Researcher: The target is a bacterial putative pre-16S rRNA nuclease: MSVETERTYLGIDYGSRRIGVAKSDPTGLIASALTTLEVRSWRQAIGRLRELIAEYAPRGVVVGYPLHASGEPSAKCEEVEHFIGKLSEVYDGPVYRMDERYSSEEAQQVIHAHGKKAGRDKKRIDRLAAVIILQRFLDERRQS

The starting nanobody, numbered sequentially along its chain, is: EVQLVESGGGLVQAGGSLRLSCVASGITISERLLAWYRQPPGNERDWVATILDGDLFYADSVKGRFTVSRDNAKNTLYLQMNSLEPEDTATYYCWDHAEKIWGQGTLVTVSS

Backbone model:
């Protein structure tokens, strides 16, 4: 198929030690889990993401943006902005910020129920969060 | 037209087992975020279980007793319910996150 029909996006739930990653199908309609990256530094995070970017050649990378319910930036937003800045140095495509406040009630129930768990539950939750972030981005683009 | 159709509900005695099916049409269920919910009589819908590709999530009240799975060849999501208790009595629904579509539900009644 031509490049014009491939609309793969990557979705990112950023964290300093773990990064949840989702991908879209080639038509850009359905998000699915890809992996959780365990990292010790932002340099390692960017290195691992370069490999995924090279593999999937995404049209864009979507990063969750953790605003408070009030609309004010959380402390984590500064970490996300730093990450986006570093990602933009190695990825020439667009990077989108996706407001996390408007996740569906159903998806929030799953995340909330597991948000206190440790270990491998955290990695599964990271992947789930990445899928929710990316799917919402894809939904909004279908409407435009 | 996307549709989800649940089946397999019924009357079962406490300690028994049932397997619910959710057959999808208009979508391919592989790799999708799919879930089971239940609505006990007179109560709101409660989340039961979610499958996202190979990742499985369960509410604490059903963990160890219920297993969610999917059969891509049959385009069907399953909920295996073991060690059923009267509090599991509810109408069970499947749900697709991407399309925001619910099934019509299947009633499970657990008698003591």
């Amino acid at each position: 198929m031509s490049v014009e029909t491939e609309r793969t996006y990557l979705g990112i739930d950023y964290g300093s030690r773990r990064i949840g990653v989702a991908k879209s199908d080639p038509t850009g309609l359905i998000a699915s889990a890809l992996t959780t990256l365990e990292v010790r530094s932002w340099r390692q995070a960017i290195g691992r993401l370069r490999e995924l970017i090279a593999e999937y050649a995404p049209r864009g990378v979507v990063v969750g943006y953790p605003l408070h319910a009030s609309g004010e930036p959380s402390a984590k937003c500064e970490e996300v902005e730093h990450f986006i800045g570093k990602l933009s140095e190695v990825y020439d495509g667009p990077v989108y910020r996706m407001d996390e406040r408007y996740s569906s009630e159903e998806a929030q129930q799953v995340i909330h129920a597991h948000g206190k768990k440790a270990g491998r539950d955290k990695k599964r939750i990271d992947r789930l969060a990445a899928v929710i972030i990316l799917q919402r981005f894809l939904d909004e683009r279908r409407q435009s | 037209e996307v549709q989800l159709v649940e089946s397999g509900g019924g009357l079962v005695q406490a300690g028994g087992s049932l397997r619910l099916s959710c057959v999808a049409s208009g979508i391919t269920i592989s790799e999708r975020l799919l879930a089971w919910y239940r609505q006990p009589p007179g109560n709101e819908r409660d989340w039961v279980a979610t499958i996202l590709d190979g990742d499985l999530f369960y509410a604490d009240s059903v963990k160890g007793r219920f297993t969610v799975s999917r059969d891509n060849a049959k385009n069907t999501l399953y909920l295996q319910m073991n060690s059923l208790e009267p509090e599991d009595t509810a109408t069970y629904y499947c749900w697709d996150h991407a399309e925001k579509i619910w099934g019509q539900g299947t009633l499970v009644t657990v008698s003591s």

Modeller: All structures and binding outcomes here are computed predictions, not measurements.

Researcher: Round one pairs S30D in the binder's CDR1 with H97L in CDR3. What happens?

Modeller: The pair ranks higher than the start and becomes the incumbent. Position 30 has no stable contact either way, while L97, like the histidine, rests against target I132 and Q135. The pose shifts: binder Y37 gains packing and a hydrogen bond at target E105, and binder R45 a backbone hydrogen bond to target Q108, while binder W47 leaves target V110, A113 and H114. Leucine may suit the greasy I132, but neither mutation can be credited alone.

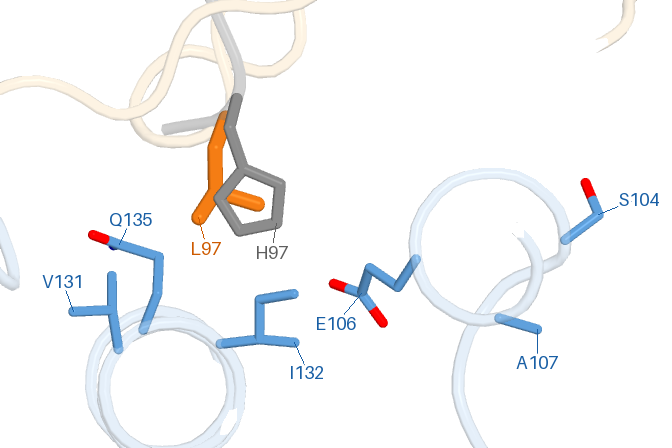
H97L near target I132 and Q135, with the old side chain gray, the new one orange and target residues blue. Each close-up shows one of several predicted models, with close polar atoms joined by dashes; the text follows the consensus of the predictions, so the two can differ.

Researcher: What about A35G in CDR1?

Modeller: It ranks far lower than the incumbent. The alanine only grazes target Q109, yet with glycine no reliable pose emerges. So faint a contact hardly explains this; perhaps the methyl group supports the nanobody's own structure.

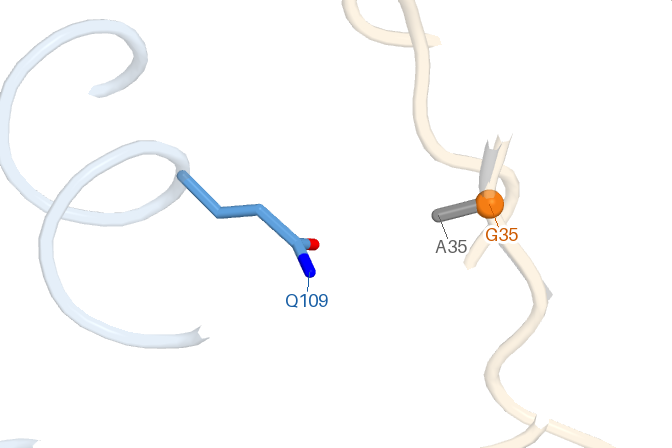
A35G overlaid on the earlier pose, beside target Q109.

Researcher: And D55G in CDR2?

Modeller: That is predicted to weaken binding greatly. Binder D55 lies against target R124 and forms a salt bridge with R127. Glycine offers neither packing nor charge to this positive stretch of helix, which may be why the variant cannot be placed with confidence.

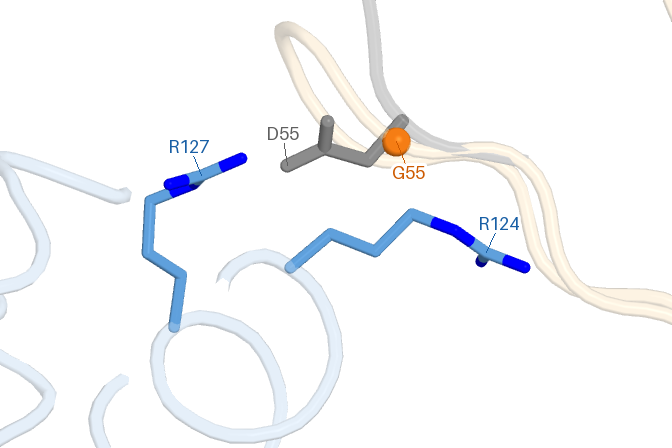
D55G overlaid on the earlier pose, with target R124 and R127.

Researcher: How do L33A in CDR1 and L52R in CDR2 fare together?

Modeller: Far lower in the ranking, with no dependable pose. Both leucines touch target L128, and L52 also reaches target A33 and V131. Alanine shortens one hydrophobic contact and arginine brings charge to a nonpolar patch, so either could be responsible.

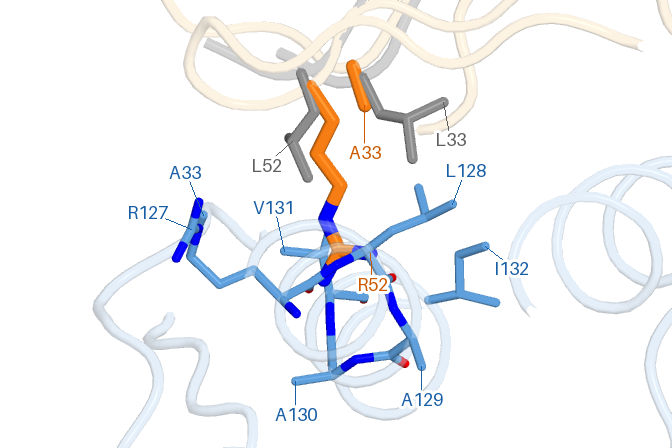
L33A and L52R overlaid on the earlier pose, near target A33, L128 and V131.

Researcher: Next are G54D in CDR2 and E99S in CDR3.

Modeller: These are predicted to strengthen binding, and both carry forward. Neither position holds a steady contact before or after; the starting salt bridge from binder E99 to target R142 is already absent in the incumbent. The contacts leave the gain unexplained.

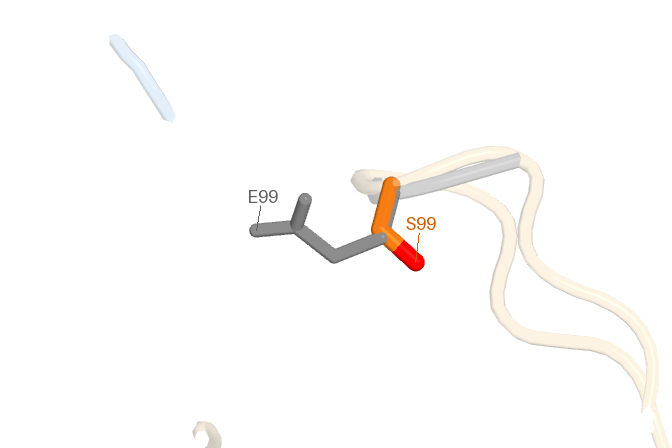
E99S, with no target residue near enough to draw.

Researcher: What does L97K do in CDR3?

Modeller: It ranks far lower. Leucine's packing against target I132 and Q135 gives way to an uncertain pose. Since both histidine and leucine fit here, a long, charged side chain is probably a poor match for this partly hydrophobic spot.

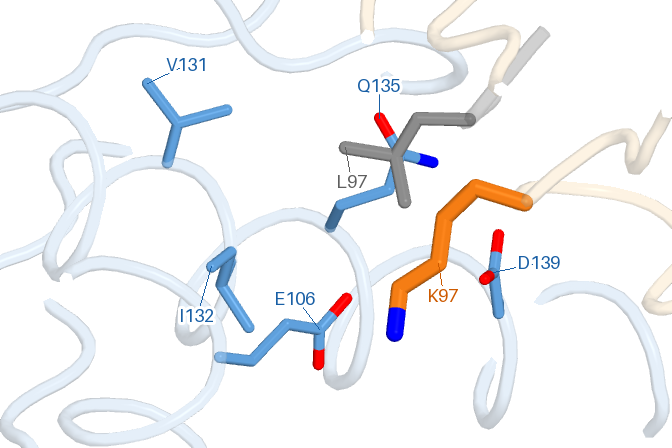
L97K near target I132, Q135 and D139.

Researcher: And R32K in CDR1?

Modeller: The lysine version ranks lower. Both residues are positive and both lean on I30, in a target loop, so the contacts don't show why. Arginine's broad, flat tip may fit better.

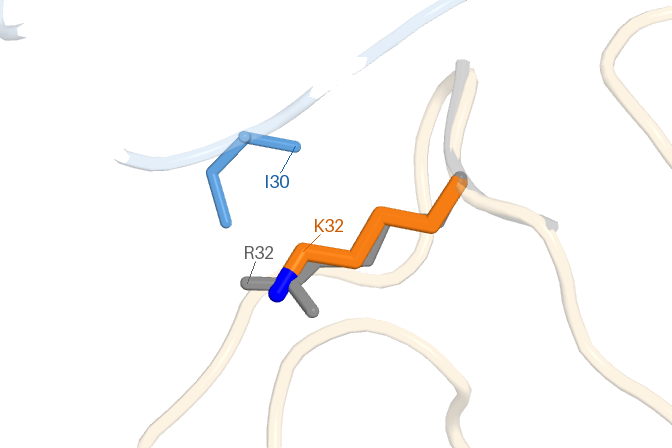
R32K beside target I30.

Researcher: How about R32F at the same position?

Modeller: Binding is predicted to weaken sharply, and no clear pose replaces the one with arginine against target I30. A ring might seem a natural partner for isoleucine, but taken with the lysine result, this suggests that arginine's shape and polar tip both matter.

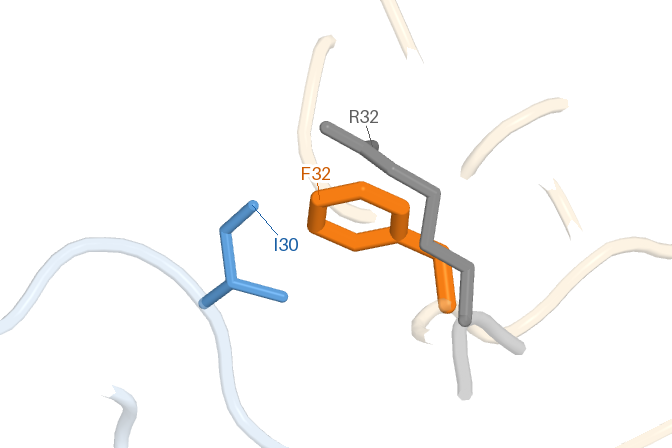
R32F overlaid on the earlier pose, beside target I30.

Researcher: What comes of A98Q in CDR3?

Modeller: It ranks below the incumbent. Glutamine keeps alanine's contact with target I30 and adds one with Q135. An extra contact need not help: the larger, polar side chain may crowd this site.

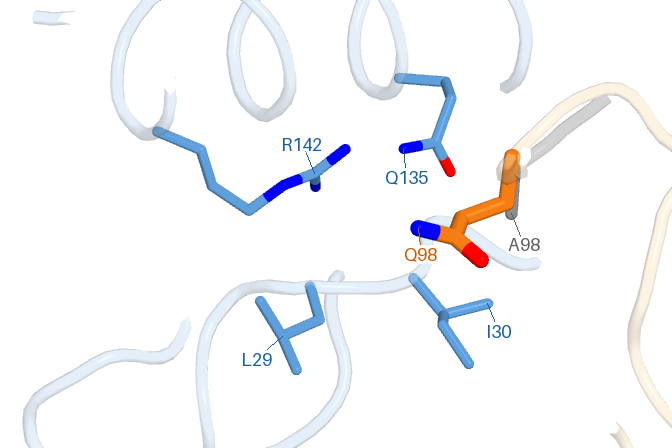
A98Q near target I30 and Q135.

Researcher: Now D53T with F57P, both in CDR2.

Modeller: The combination ranks far lower and yields no trustworthy pose. Binder D53 only brushes target A33, whereas F57 nestles against target R124, I125 and L128. Proline removes that ring and constrains the backbone, making it the likelier cause, though the pair doesn't prove it.

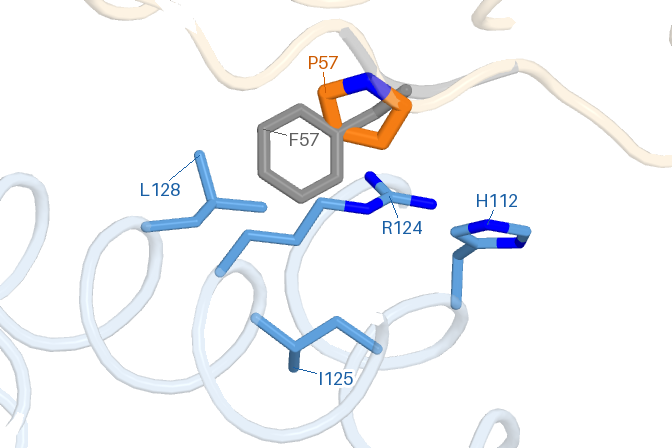
F57P overlaid on the earlier pose, with target R124, I125 and L128.

Researcher: And D55N with L56Y, also in CDR2?

Modeller: They are predicted to weaken binding substantially. Binder D55 had packed on target R124 and paired with R127, and L56 had a backbone hydrogen bond to R124. The nanobody now sits differently, and neither new residue keeps a stable contact. Losing the negative charge would fit the D55G result, but the bulkier tyrosine may contribute.

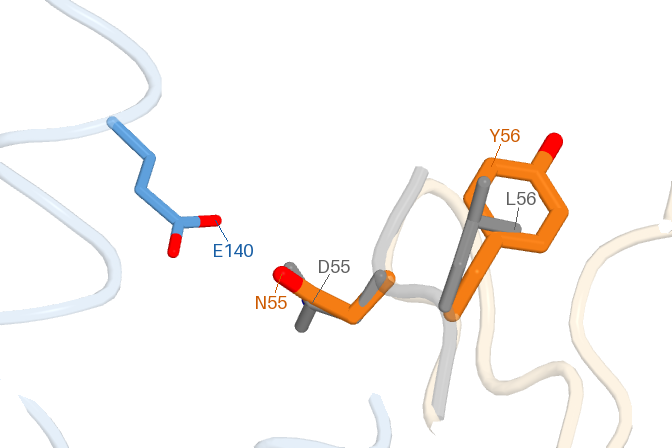
D55N and L56Y near target E140, with the old binder overlaid on the new pose.

Researcher: What about F57Y in CDR2?

Modeller: One added hydroxyl puts it far lower in the ranking. Tyrosine still touches target R124 and L128, gains H114 and hydrogen-bonds to the R124 backbone, but loses I125. The pose shifts, and binder Y37 loses its packing on target E105 and its hydrogen bonds to that residue's backbone and to Q109. Accommodating the hydroxyl seems to cost contacts elsewhere.

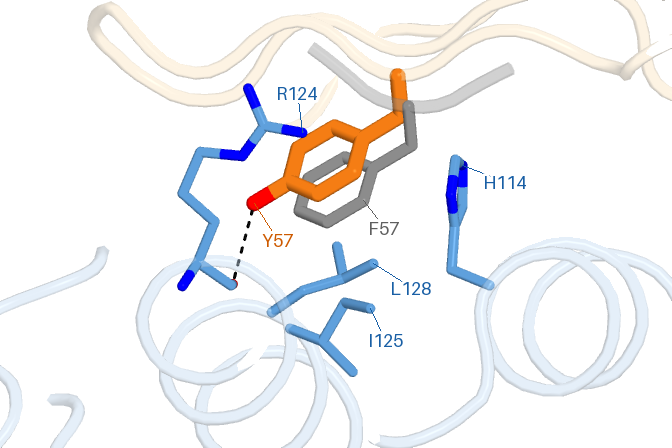
F57Y among target H114, R124, I125 and L128.

Researcher: How does D53G fare in CDR2?

Modeller: It ranks higher and becomes the incumbent. Aspartate scarcely reaches target A33, and glycine makes no lasting contact. With no new interaction to credit, the benefit may come from a freer loop backbone or from removing a charge beside a nonpolar residue.

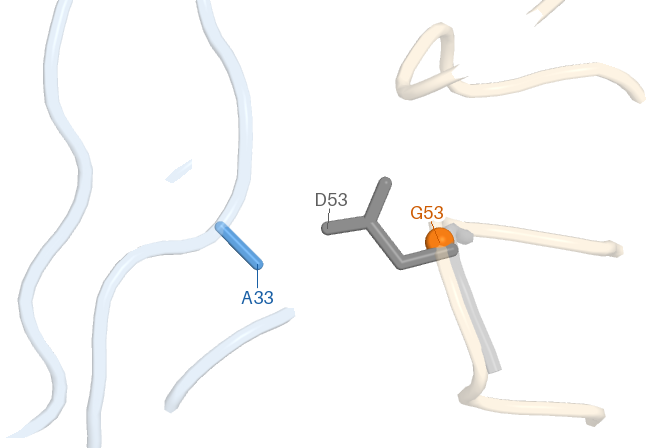
D53G beside target A33.

Researcher: What if F57Y in CDR2 comes with A98R in CDR3?

Modeller: Predicted binding is much weaker, with no convincing pose. In the incumbent, F57 lies on target R124, I125 and L128, and A98 on target I30. Tyrosine at 57 and a larger residue at 98 have each ranked lower before, but arginine's own share cannot be separated.

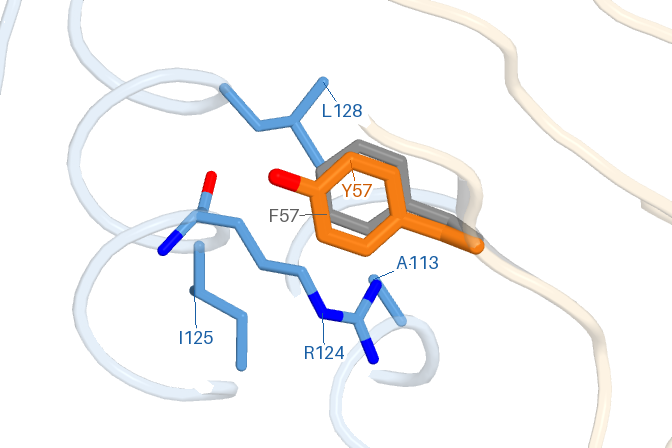
F57Y overlaid on the earlier pose, with target R124, I125 and L128.

Researcher: And T50E in CDR2 with L97I in CDR3?

Modeller: This pair ranks far lower, and its placement is unresolved. Binder T50 packs against and hydrogen-bonds to target Q109, while L97 now rests on target Q135. Glutamate is longer and charged, and isoleucine branches nearer the backbone; either might spoil the fit.

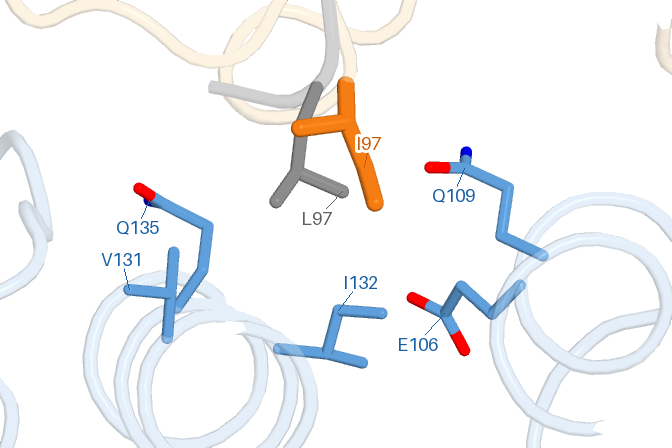
L97I overlaid on the earlier pose, near target I132 and Q135.

Researcher: Which design is best overall?

Modeller: The one carrying S30D, D53G, G54D, L97 in place of H97, and E99S. It ranks far higher than the start, with a confidently predicted interface: EVQLVESGGGLVQAGGSLRLSCVASGITIDERLLAWYRQPPGNERDWVATILGDDLFYADSVKGRFTVSRDNAKNTLYLQMNSLEPEDTATYYCWDLASKIWGQGTLVTVSS

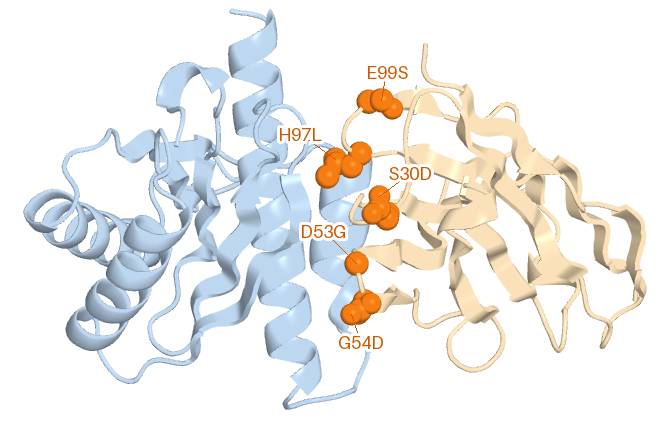
The final complex, with the target pale blue, the binder pale orange and side chains that differ from the start as orange spheres.

Researcher: What does this target want from a binder?

Modeller: The predictions favor a mostly helical site, with hydrophobic contacts flanked by polar ones. Binder L33, L52 and F57 cover the patch around target L128, and the negative D55 pairs with target R127. On the helix bearing target E105, Q108 and Q109, binder Y37, R45, W47 and T50 supply hydrogen bonds, while W95 and W102 pack against E105. Binder K100 pairs with target D139, although it and these framework residues go unvaried.

Arginine at binder 32 and the small alanine at 98 suit target I30, and leucine at 97 sits well against target Q135. Alanine is preferred to glycine at 35, and glycine to aspartate at 53. The predictions argue against removing the charge at 55, adding a hydroxyl at 57, putting lysine at 97 or enlarging 98, and they give no reason to prize a new contact that displaces established ones.